Researcher: The target is a PIN domain-containing protein from Verrucomicrobiota, possibly one domain of it: MRLLDSNVVIYATQPSNAWLRGDMLSQPFAISQATRVEVLGWHRITPEDLRDLETFLEAGILLSITDAIADRAMRLRQEKKMSLGDAFIAATALEFDCELVTRNTDDYKHIAGLRLLNPFDQMPAALS

The starting design is a 64-residue minibinder: QNSFSLSPAFKLFLEEIRKLEKKTSNSIYEELKAKNGGDAKKGVKAYLKFVEEKAKEAYEELKK

A model of the two together, with the target as the first chain:
Amino acid sequence: MRLLDSNVVIYATQPSNAWLRGDMLSQPFAISQATRVEVLGWHRITPEDLRDLETFLEAGILLSITDAIADRAMRLRQEKKMSLGDAFIAATALEFDCELVTRNTDDYKHIAGLRLLNPFDQMPAALS
Amino acid sequence: QNSFSLSPAFKLFLEEIRKLEKKTSNSIYEELKAKNGGDAKKGVKAYLKFVEEKAKEAYEELKK
């Protein structure tokens, strides 16, 4: 199963990225509750945009931040400087054995056992 | 960012999702998690099995 980072969710909303929306729906995907907070928690979000983004996110599954995920995220941040959001996302992927889908694989490549996929490396040339 | 605006193309995509599903993927997962005592890992395993079974059913229908 694929876990999407917050930036990939935002990229999928963009008009030029229909290919990314199609790729996301071709396989089961999940998001962390941390990603839901980052994407939907914008202070200027309109009720319409909130509803539309919720519809999109509900096409995947929402993984809650458990005590085990929080403990793992704490240990990841002790090993190397990471944002709180990145640590929760990485810890979620490890706990559920997900492939983490991110454009910024360098942010995560230090984490042992974490599988990474940059979807933009697979983008069709005709659409790039 | 000062402006966040969902594109017409993205909104059209969302309309197609809304027309096709009475139950969302997340609602199916939450039901399967509940059937497994609220265990999220068992819920994910059950959900992935459900998706695989639906994909097999769709494949067999296409072969008829």
């Amino acid at each position: 199963m694929r876990l999407l980072d917050s930036n990939v969710v935002i990229y999928a909303t963009q008009p030029s990225n229909a290919w990314l929306r199609g790729d996301m729906l071709s396989q089961p995907f999940a998001i962390s509750q941390a990603t839901r907070v980052e994407v939907l928690g914008w202070h200027r979000i309109t009720p319409e945009d909130l509803r539309d983004l919720e519809t999109f996110l509900e096409a995947g599954i929402l993984l809650s931040i458990t005590d085990a995920i929080a403990d793992r995220a704490m240990r990841l941040r002790q090993e190397k400087k990471m944002s709180l959001g990145d640590a929760f996302i990485a810890a979620t992927a490890l706990e559920f054995d997900c492939e983490l889908v991110t454009r910024n694989t360098d942010d995560y490549k230090h984490i042992a056992g974490l599988r990474l996929l940059n979807p933009f490396d697979q983008m069709p040339a005709a659409l790039s | 960012q000062n402006s966040f605006s969902l594109s017409p193309a993205f909104k059209l995509f969302l309309e197609e999702i809304r027309k096709l599903e009475k139950k969302t993927s997340n609602s199916i997962y939450e039901e399967l998690k509940a059937k497994n005592g609220g265990d999220a890992k068992k819920g994910v395993k059950a959900y992935l099995k459900f998706v695989e079974e639906k994909a097999k059913e769709a494949y067999e229908e296409l072969k008829k």

Where does it sit?

Modeller: Every structure and outcome here is a computed prediction, with no experiment behind it. The binder's first helix and the loop before it lie near target T13, R21, D52 and F56. Its second helix begins against target E58 to L62, where a helix gives way to a strand. Its third covers target M1, P28, I61, E95 and F96.

Researcher: How does the binder fare with S25V and Y29I together?

Modeller: The pair is predicted to destabilize the complex severely, leaving no reliable pose. Both positions are in the second helix. In the starting design, binder S25 hydrogen-bonds backbone to backbone with target E58 and also bonds to the backbone of A59, while binder Y29 rests on target I61. Valine lacks serine's hydroxyl and isoleucine lacks tyrosine's broad ring, so either loss could matter. The start remains the running best.

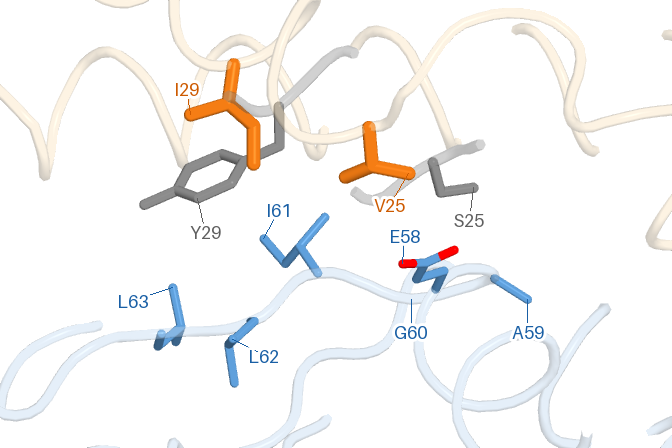
S25V and Y29I laid onto the earlier pose beside target E58 to L63, with old side chains gray, new ones orange and target residues blue. Dashes in these pictures mark polar contacts in a single prediction; the text follows the consensus of the predictions, so the two can differ.

Researcher: What about N26Q?

Modeller: It is predicted to destabilize the complex. Binder N26, in the second helix, makes backbone hydrogen bonds with target E58 and G60, touches I61 and bonds to the backbone of L62. Glutamine keeps the L62 bond, but the pose shifts and the backbone pairing disappears. A new salt bridge from binder R18 to target E58 does not make up the difference. Presumably the longer side chain can place its amide only by displacing the binder's main chain.

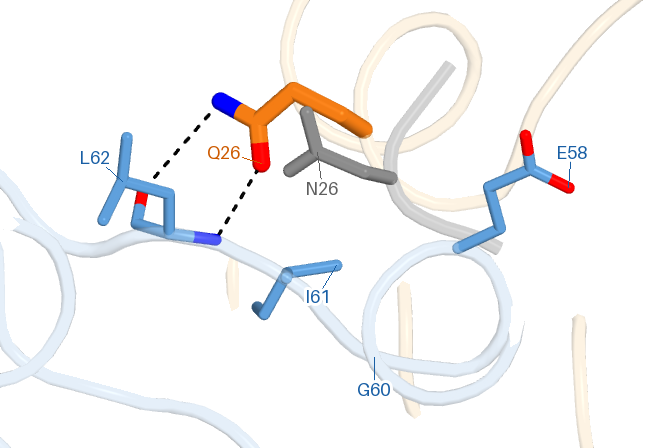
N26Q with target E58, G60, I61 and L62.

Researcher: And F10I?

Modeller: Predicted stability stays about the same. Binder F10, in the first helix, lies against target T13, R21 and F56, whereas isoleucine meets target S26 in a shifted pose. That suggests the ring's original seat is dispensable and this helix has more than one way to lie. The running best keeps F10.

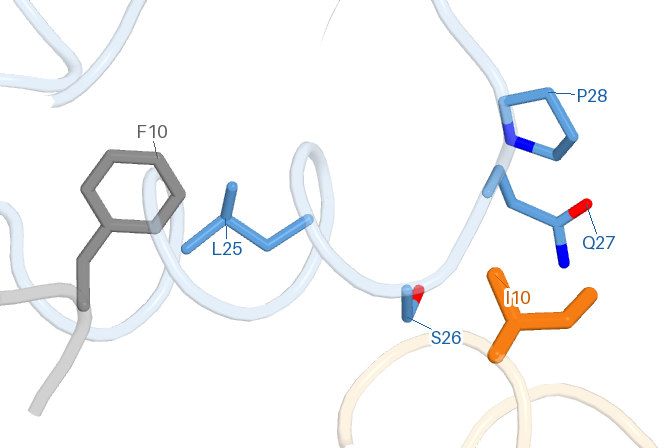
F10I with target L25 to P28, the old binder laid onto the new pose.

Researcher: What happens with F10W and L14Y?

Modeller: They are predicted neither to stabilize nor to destabilize the complex appreciably. The pose moves again, with binder W10 on target Q27 and P28. Binder L14, a helical turn along, lies against target D52, T55 and F56, while its tyrosine replacement reaches A59. Binder R18 gains a salt bridge to target E58. The larger rings seem to trade one surface for a comparable one, and neither is kept.

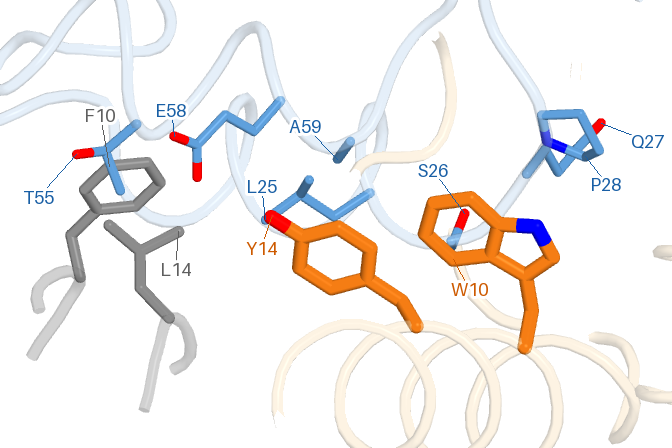
F10W and L14Y with target L25 to P28, T55, E58 and A59, the old binder laid onto the new pose.

Researcher: How about S3L with E15F?

Modeller: This mutant is predicted to stabilize the complex, and it becomes the running best. Position 3 is in the binder's opening loop and position 15 in its first helix. Neither touches the target consistently, before or after, so their contacts cannot explain the gain or assign it to one mutation. The pose does shift: binder F10 now lies along target L25, S26 and Q27, and binder K11 against target L25.

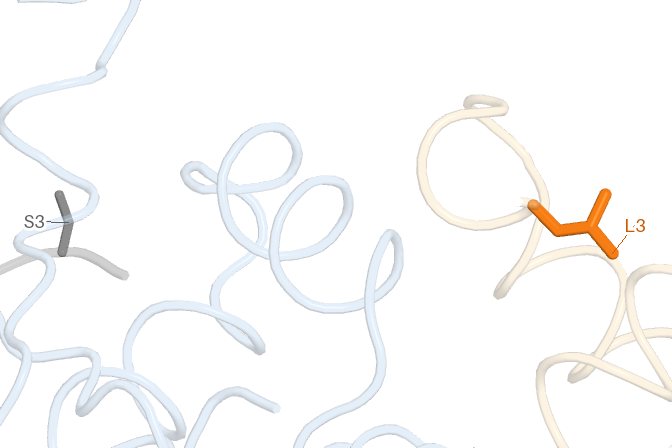
S3L, with the old binder laid onto the new pose and no target residue near enough to draw.

Researcher: On that background, what do K41A and V44I do?

Modeller: Together they are predicted to destabilize the complex. Both are in the third helix. Binder K41 forms a salt bridge with target E95 and leans on F96, and alanine retains only the F96 contact. Binder V44 sits on target M1 and F96, and isoleucine extends that packing to L63. Losing the charge pair is a plausible cause, although crowding by the larger isoleucine cannot be excluded. Both mutations are dropped.

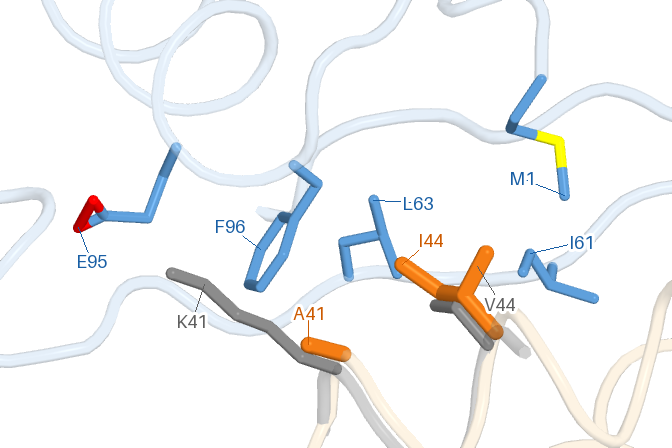
K41A and V44I with target M1, I61, L63, E95 and F96.

Researcher: What is the prediction for N26D?

Modeller: A large destabilization of the complex, with no dependable pose. In the running best, binder N26 pairs with the backbone of target G60, touches I61 and L62, and hydrogen-bonds to the L62 backbone. Aspartate has nearly the same shape, but its charged side chain cannot donate a hydrogen bond. Taken with the glutamine result, this suggests the site needs both a neutral amide and a short reach.

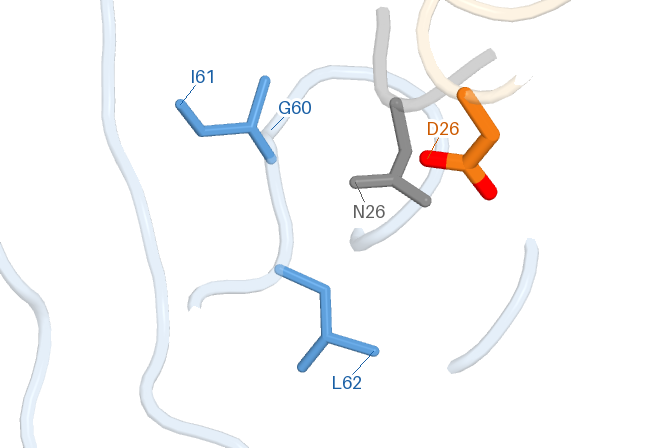
N26D laid onto the earlier pose, with target G60, I61 and L62.

Researcher: And K11N combined with S25G?

Modeller: The complex is predicted to be strongly destabilized, and the binder has no convincing placement. In the running best, binder K11 lays its long side chain on target L25, which asparagine might not reach. Glycine at binder position 25 removes the hydroxyl available to the backbone of target A59 and makes the start of the helix more flexible. The two effects cannot be separated here, and neither mutation stays.

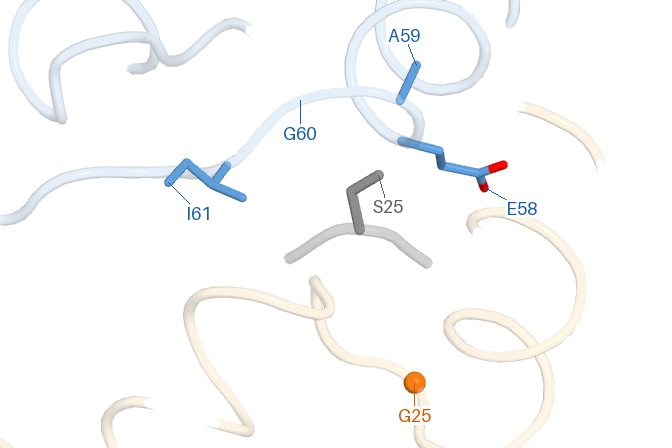
S25G laid onto the earlier pose, with target E58 to I61.

Researcher: What comes of R18K and L48W?

Modeller: They are predicted to destabilize the complex greatly. Binder R18, in the first helix, only grazes target T55, E58 and A59, and lysine settles against T55. In the third helix, binder W48 touches target M1 and P28, just as leucine does. But the pose shifts: binder F10 leaves target L25, S26 and Q27, while binder L6 and S7 regain starting contacts with target T13, D49 and P15. Tryptophan may fit leucine's place poorly, though the lysine could contribute too. The running best is unchanged.

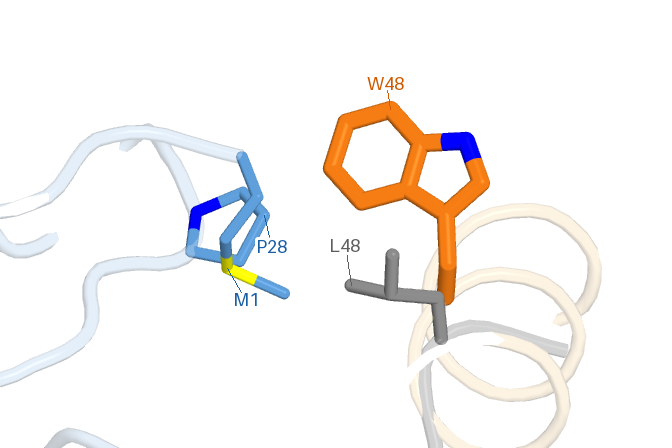
L48W with target M1 and P28.

Researcher: What does S25I do alone?

Modeller: It is predicted to destabilize the complex sharply. Isoleucine still touches target E58, A59 and G60, but serine's hydrogen bonds to the E58 and A59 backbone are gone, and neighbouring binder T24 loses its contact with E58. This mutant isolates position 25 and suggests that nonpolar packing cannot replace a small hydrogen-bonding residue there. That also fits the valine and glycine mutants, since neither replacement has a hydroxyl.

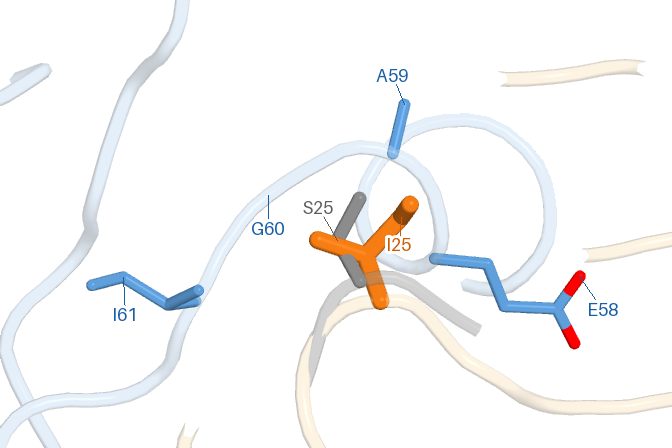
S25I with target E58 to I61.

Researcher: How does E21Q with N26E fare?

Modeller: Here the prediction is a heavily destabilized complex without a trustworthy pose. Binder E21, in the first helix, has no lasting target contact to lose, while binder N26 holds the backbone of target G60 and L62. Glutamate combines glutamine's extra length with aspartate's charge, each unfavourable at position 26 on its own. That makes N26E the likelier cause, though this mutant does not isolate it. Both are set aside.

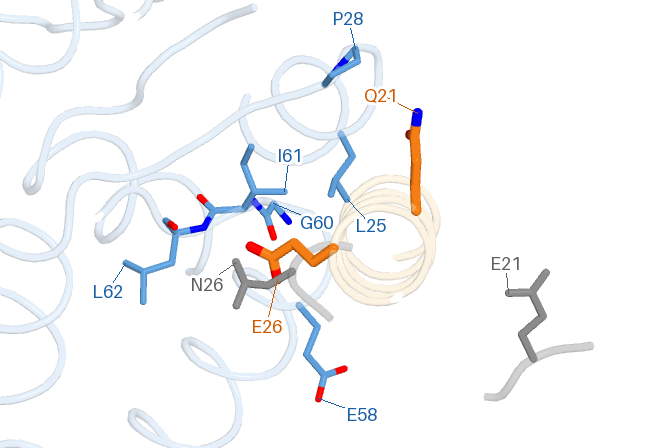
E21Q and N26E laid onto the earlier pose, with target L25, P28, E58, G60, I61 and L62.

Researcher: And L20Y with E21L?

Modeller: The pair is predicted to stabilize the complex, so both mutations join S3L and E15F in the running best. These neighbours in the first helix make no persistent contact with the target in either form. They might alter the binder's own packing or surface charge, but the interface contacts offer no explanation, and neither can be credited alone.

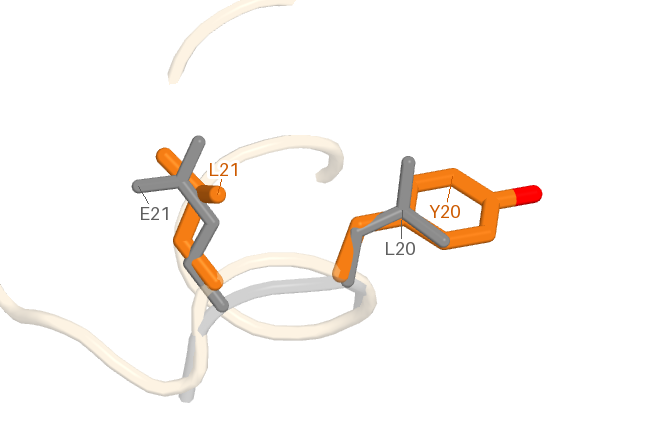
L20Y and E21L, with no target residue close enough to show.

Researcher: What about L48P?

Modeller: Proline is predicted to destabilize the complex by a wide margin. It still touches target M1 and P28, like the leucine it replaces, yet the pose shifts. Binder Y47 gains contact with those same residues, while binder F10 loses target Q27 and P28, and binder K11 loses target L25. Proline has no backbone NH and probably distorts the third helix. As with tryptophan, touching the same partners seems insufficient without a suitable shape, so L48 stays.

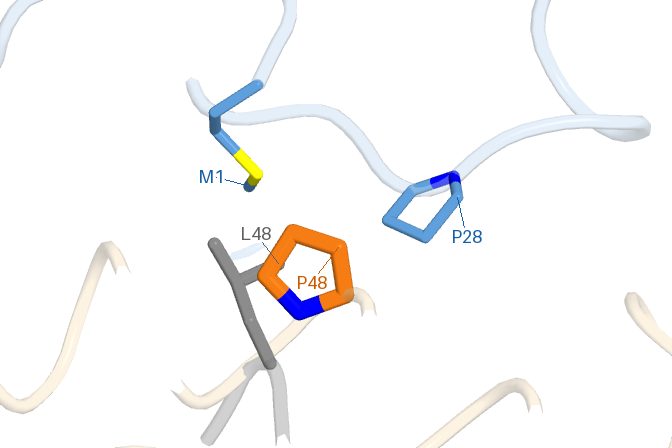
L48P with target M1 and P28.

Researcher: What is the effect of F50Y?

Modeller: The predicted stability of the complex is essentially unchanged. Neither ring at this position in the third helix makes regular contact with the target, so the added hydroxyl apparently has nothing to offer the interface. The running best retains F50.

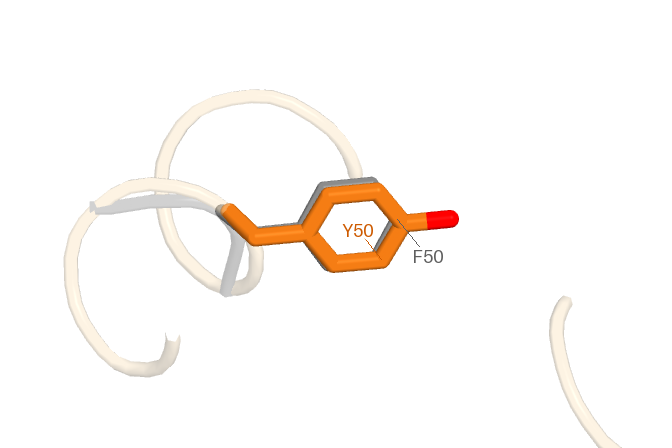
F50Y, with no target residue within drawing distance.

Researcher: And L12A together with R18M?

Modeller: This mutant is predicted to destabilize the complex and is not carried forward. In the current running best, binder R18 forms a salt bridge with target E58. Methionine still touches E58 but has no charge to pair with it. Binder L12, also in the first helix, has no stable target contact, and neither does alanine. The lost salt bridge may be responsible, though trimming L12 could affect the binder's own structure.

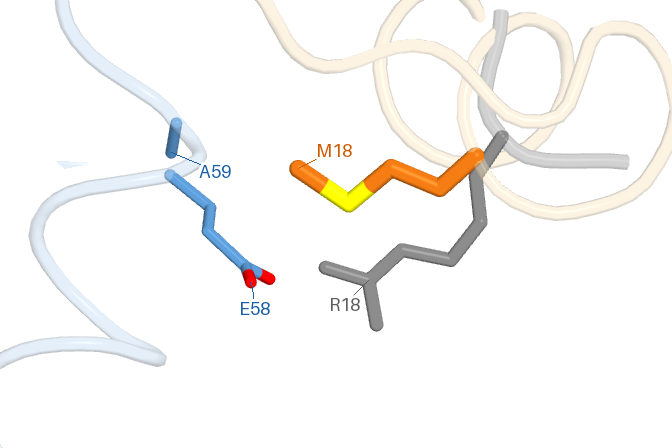
R18M with target E58 and A59.

Researcher: How does A9S turn out?

Modeller: It is predicted to stabilize the complex and enters the running best. Binder position 9, in the loop just before the first helix, has no consistent target contact as alanine or serine. Nearby binder K11, however, gains a contact with target S26. Serine often favours the start of a helix, so it may adjust how this one sits, but that is an inference.

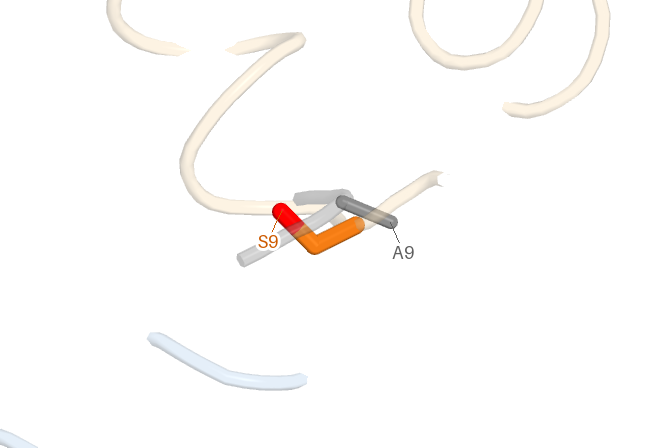
A9S, with no target residue near enough to appear.

Researcher: Which design is best overall?

Modeller: The one carrying S3L, A9S, E15F, L20Y and E21L: QNLFSLSPSFKLFLFEIRKYLKKTSNSIYEELKAKNGGDAKKGVKAYLKFVEEKAKEAYEELKK

Its complex is predicted to be far more stable than the starting one, with a confidently modelled interface. None of the retained mutations touches the target steadily, so their benefit appears to be indirect.

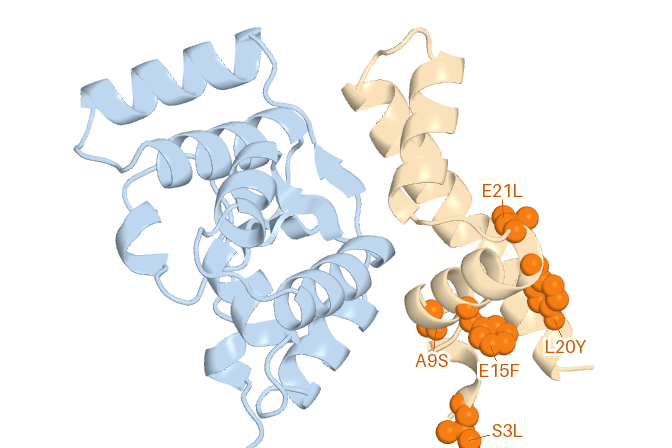
The whole final complex, with the target pale blue, the binder pale orange and side chains that differ from the start as orange spheres.

Researcher: So what does this target want from a binder?

Modeller: The predictions most clearly favour short, neutral, hydrogen-bonding side chains against the backbone of target E58 to L62: serine at binder position 25 and asparagine at 26. They disfavour nonpolar replacements at 25, and extra length or negative charge at 26.

Around these, the favoured design uses hydrophobic packing, with binder Y29 on target I61 and L63, binder Y47 on target I61, binder A40 and V44 on target F96, and binder V44 and L48 on target M1. L48 also meets target P28; proline is disfavoured there, and tryptophan possibly so. Positive charge at binder 41, facing target E95, looks worth keeping, though the evidence comes from a paired mutation. The same caveat applies to binder R18, whose salt bridge to target E58 appears in only some models.

In the first helix, binder F10 and K11 cover the stretch from target L25 to P28, and binder L14 meets target A59. Positions 10 and 14 appear to tolerate other hydrophobic or aromatic side chains. The predictions favour preserving the backbone hydrogen bonds and the packing around them, while exploring positions outside the direct interface.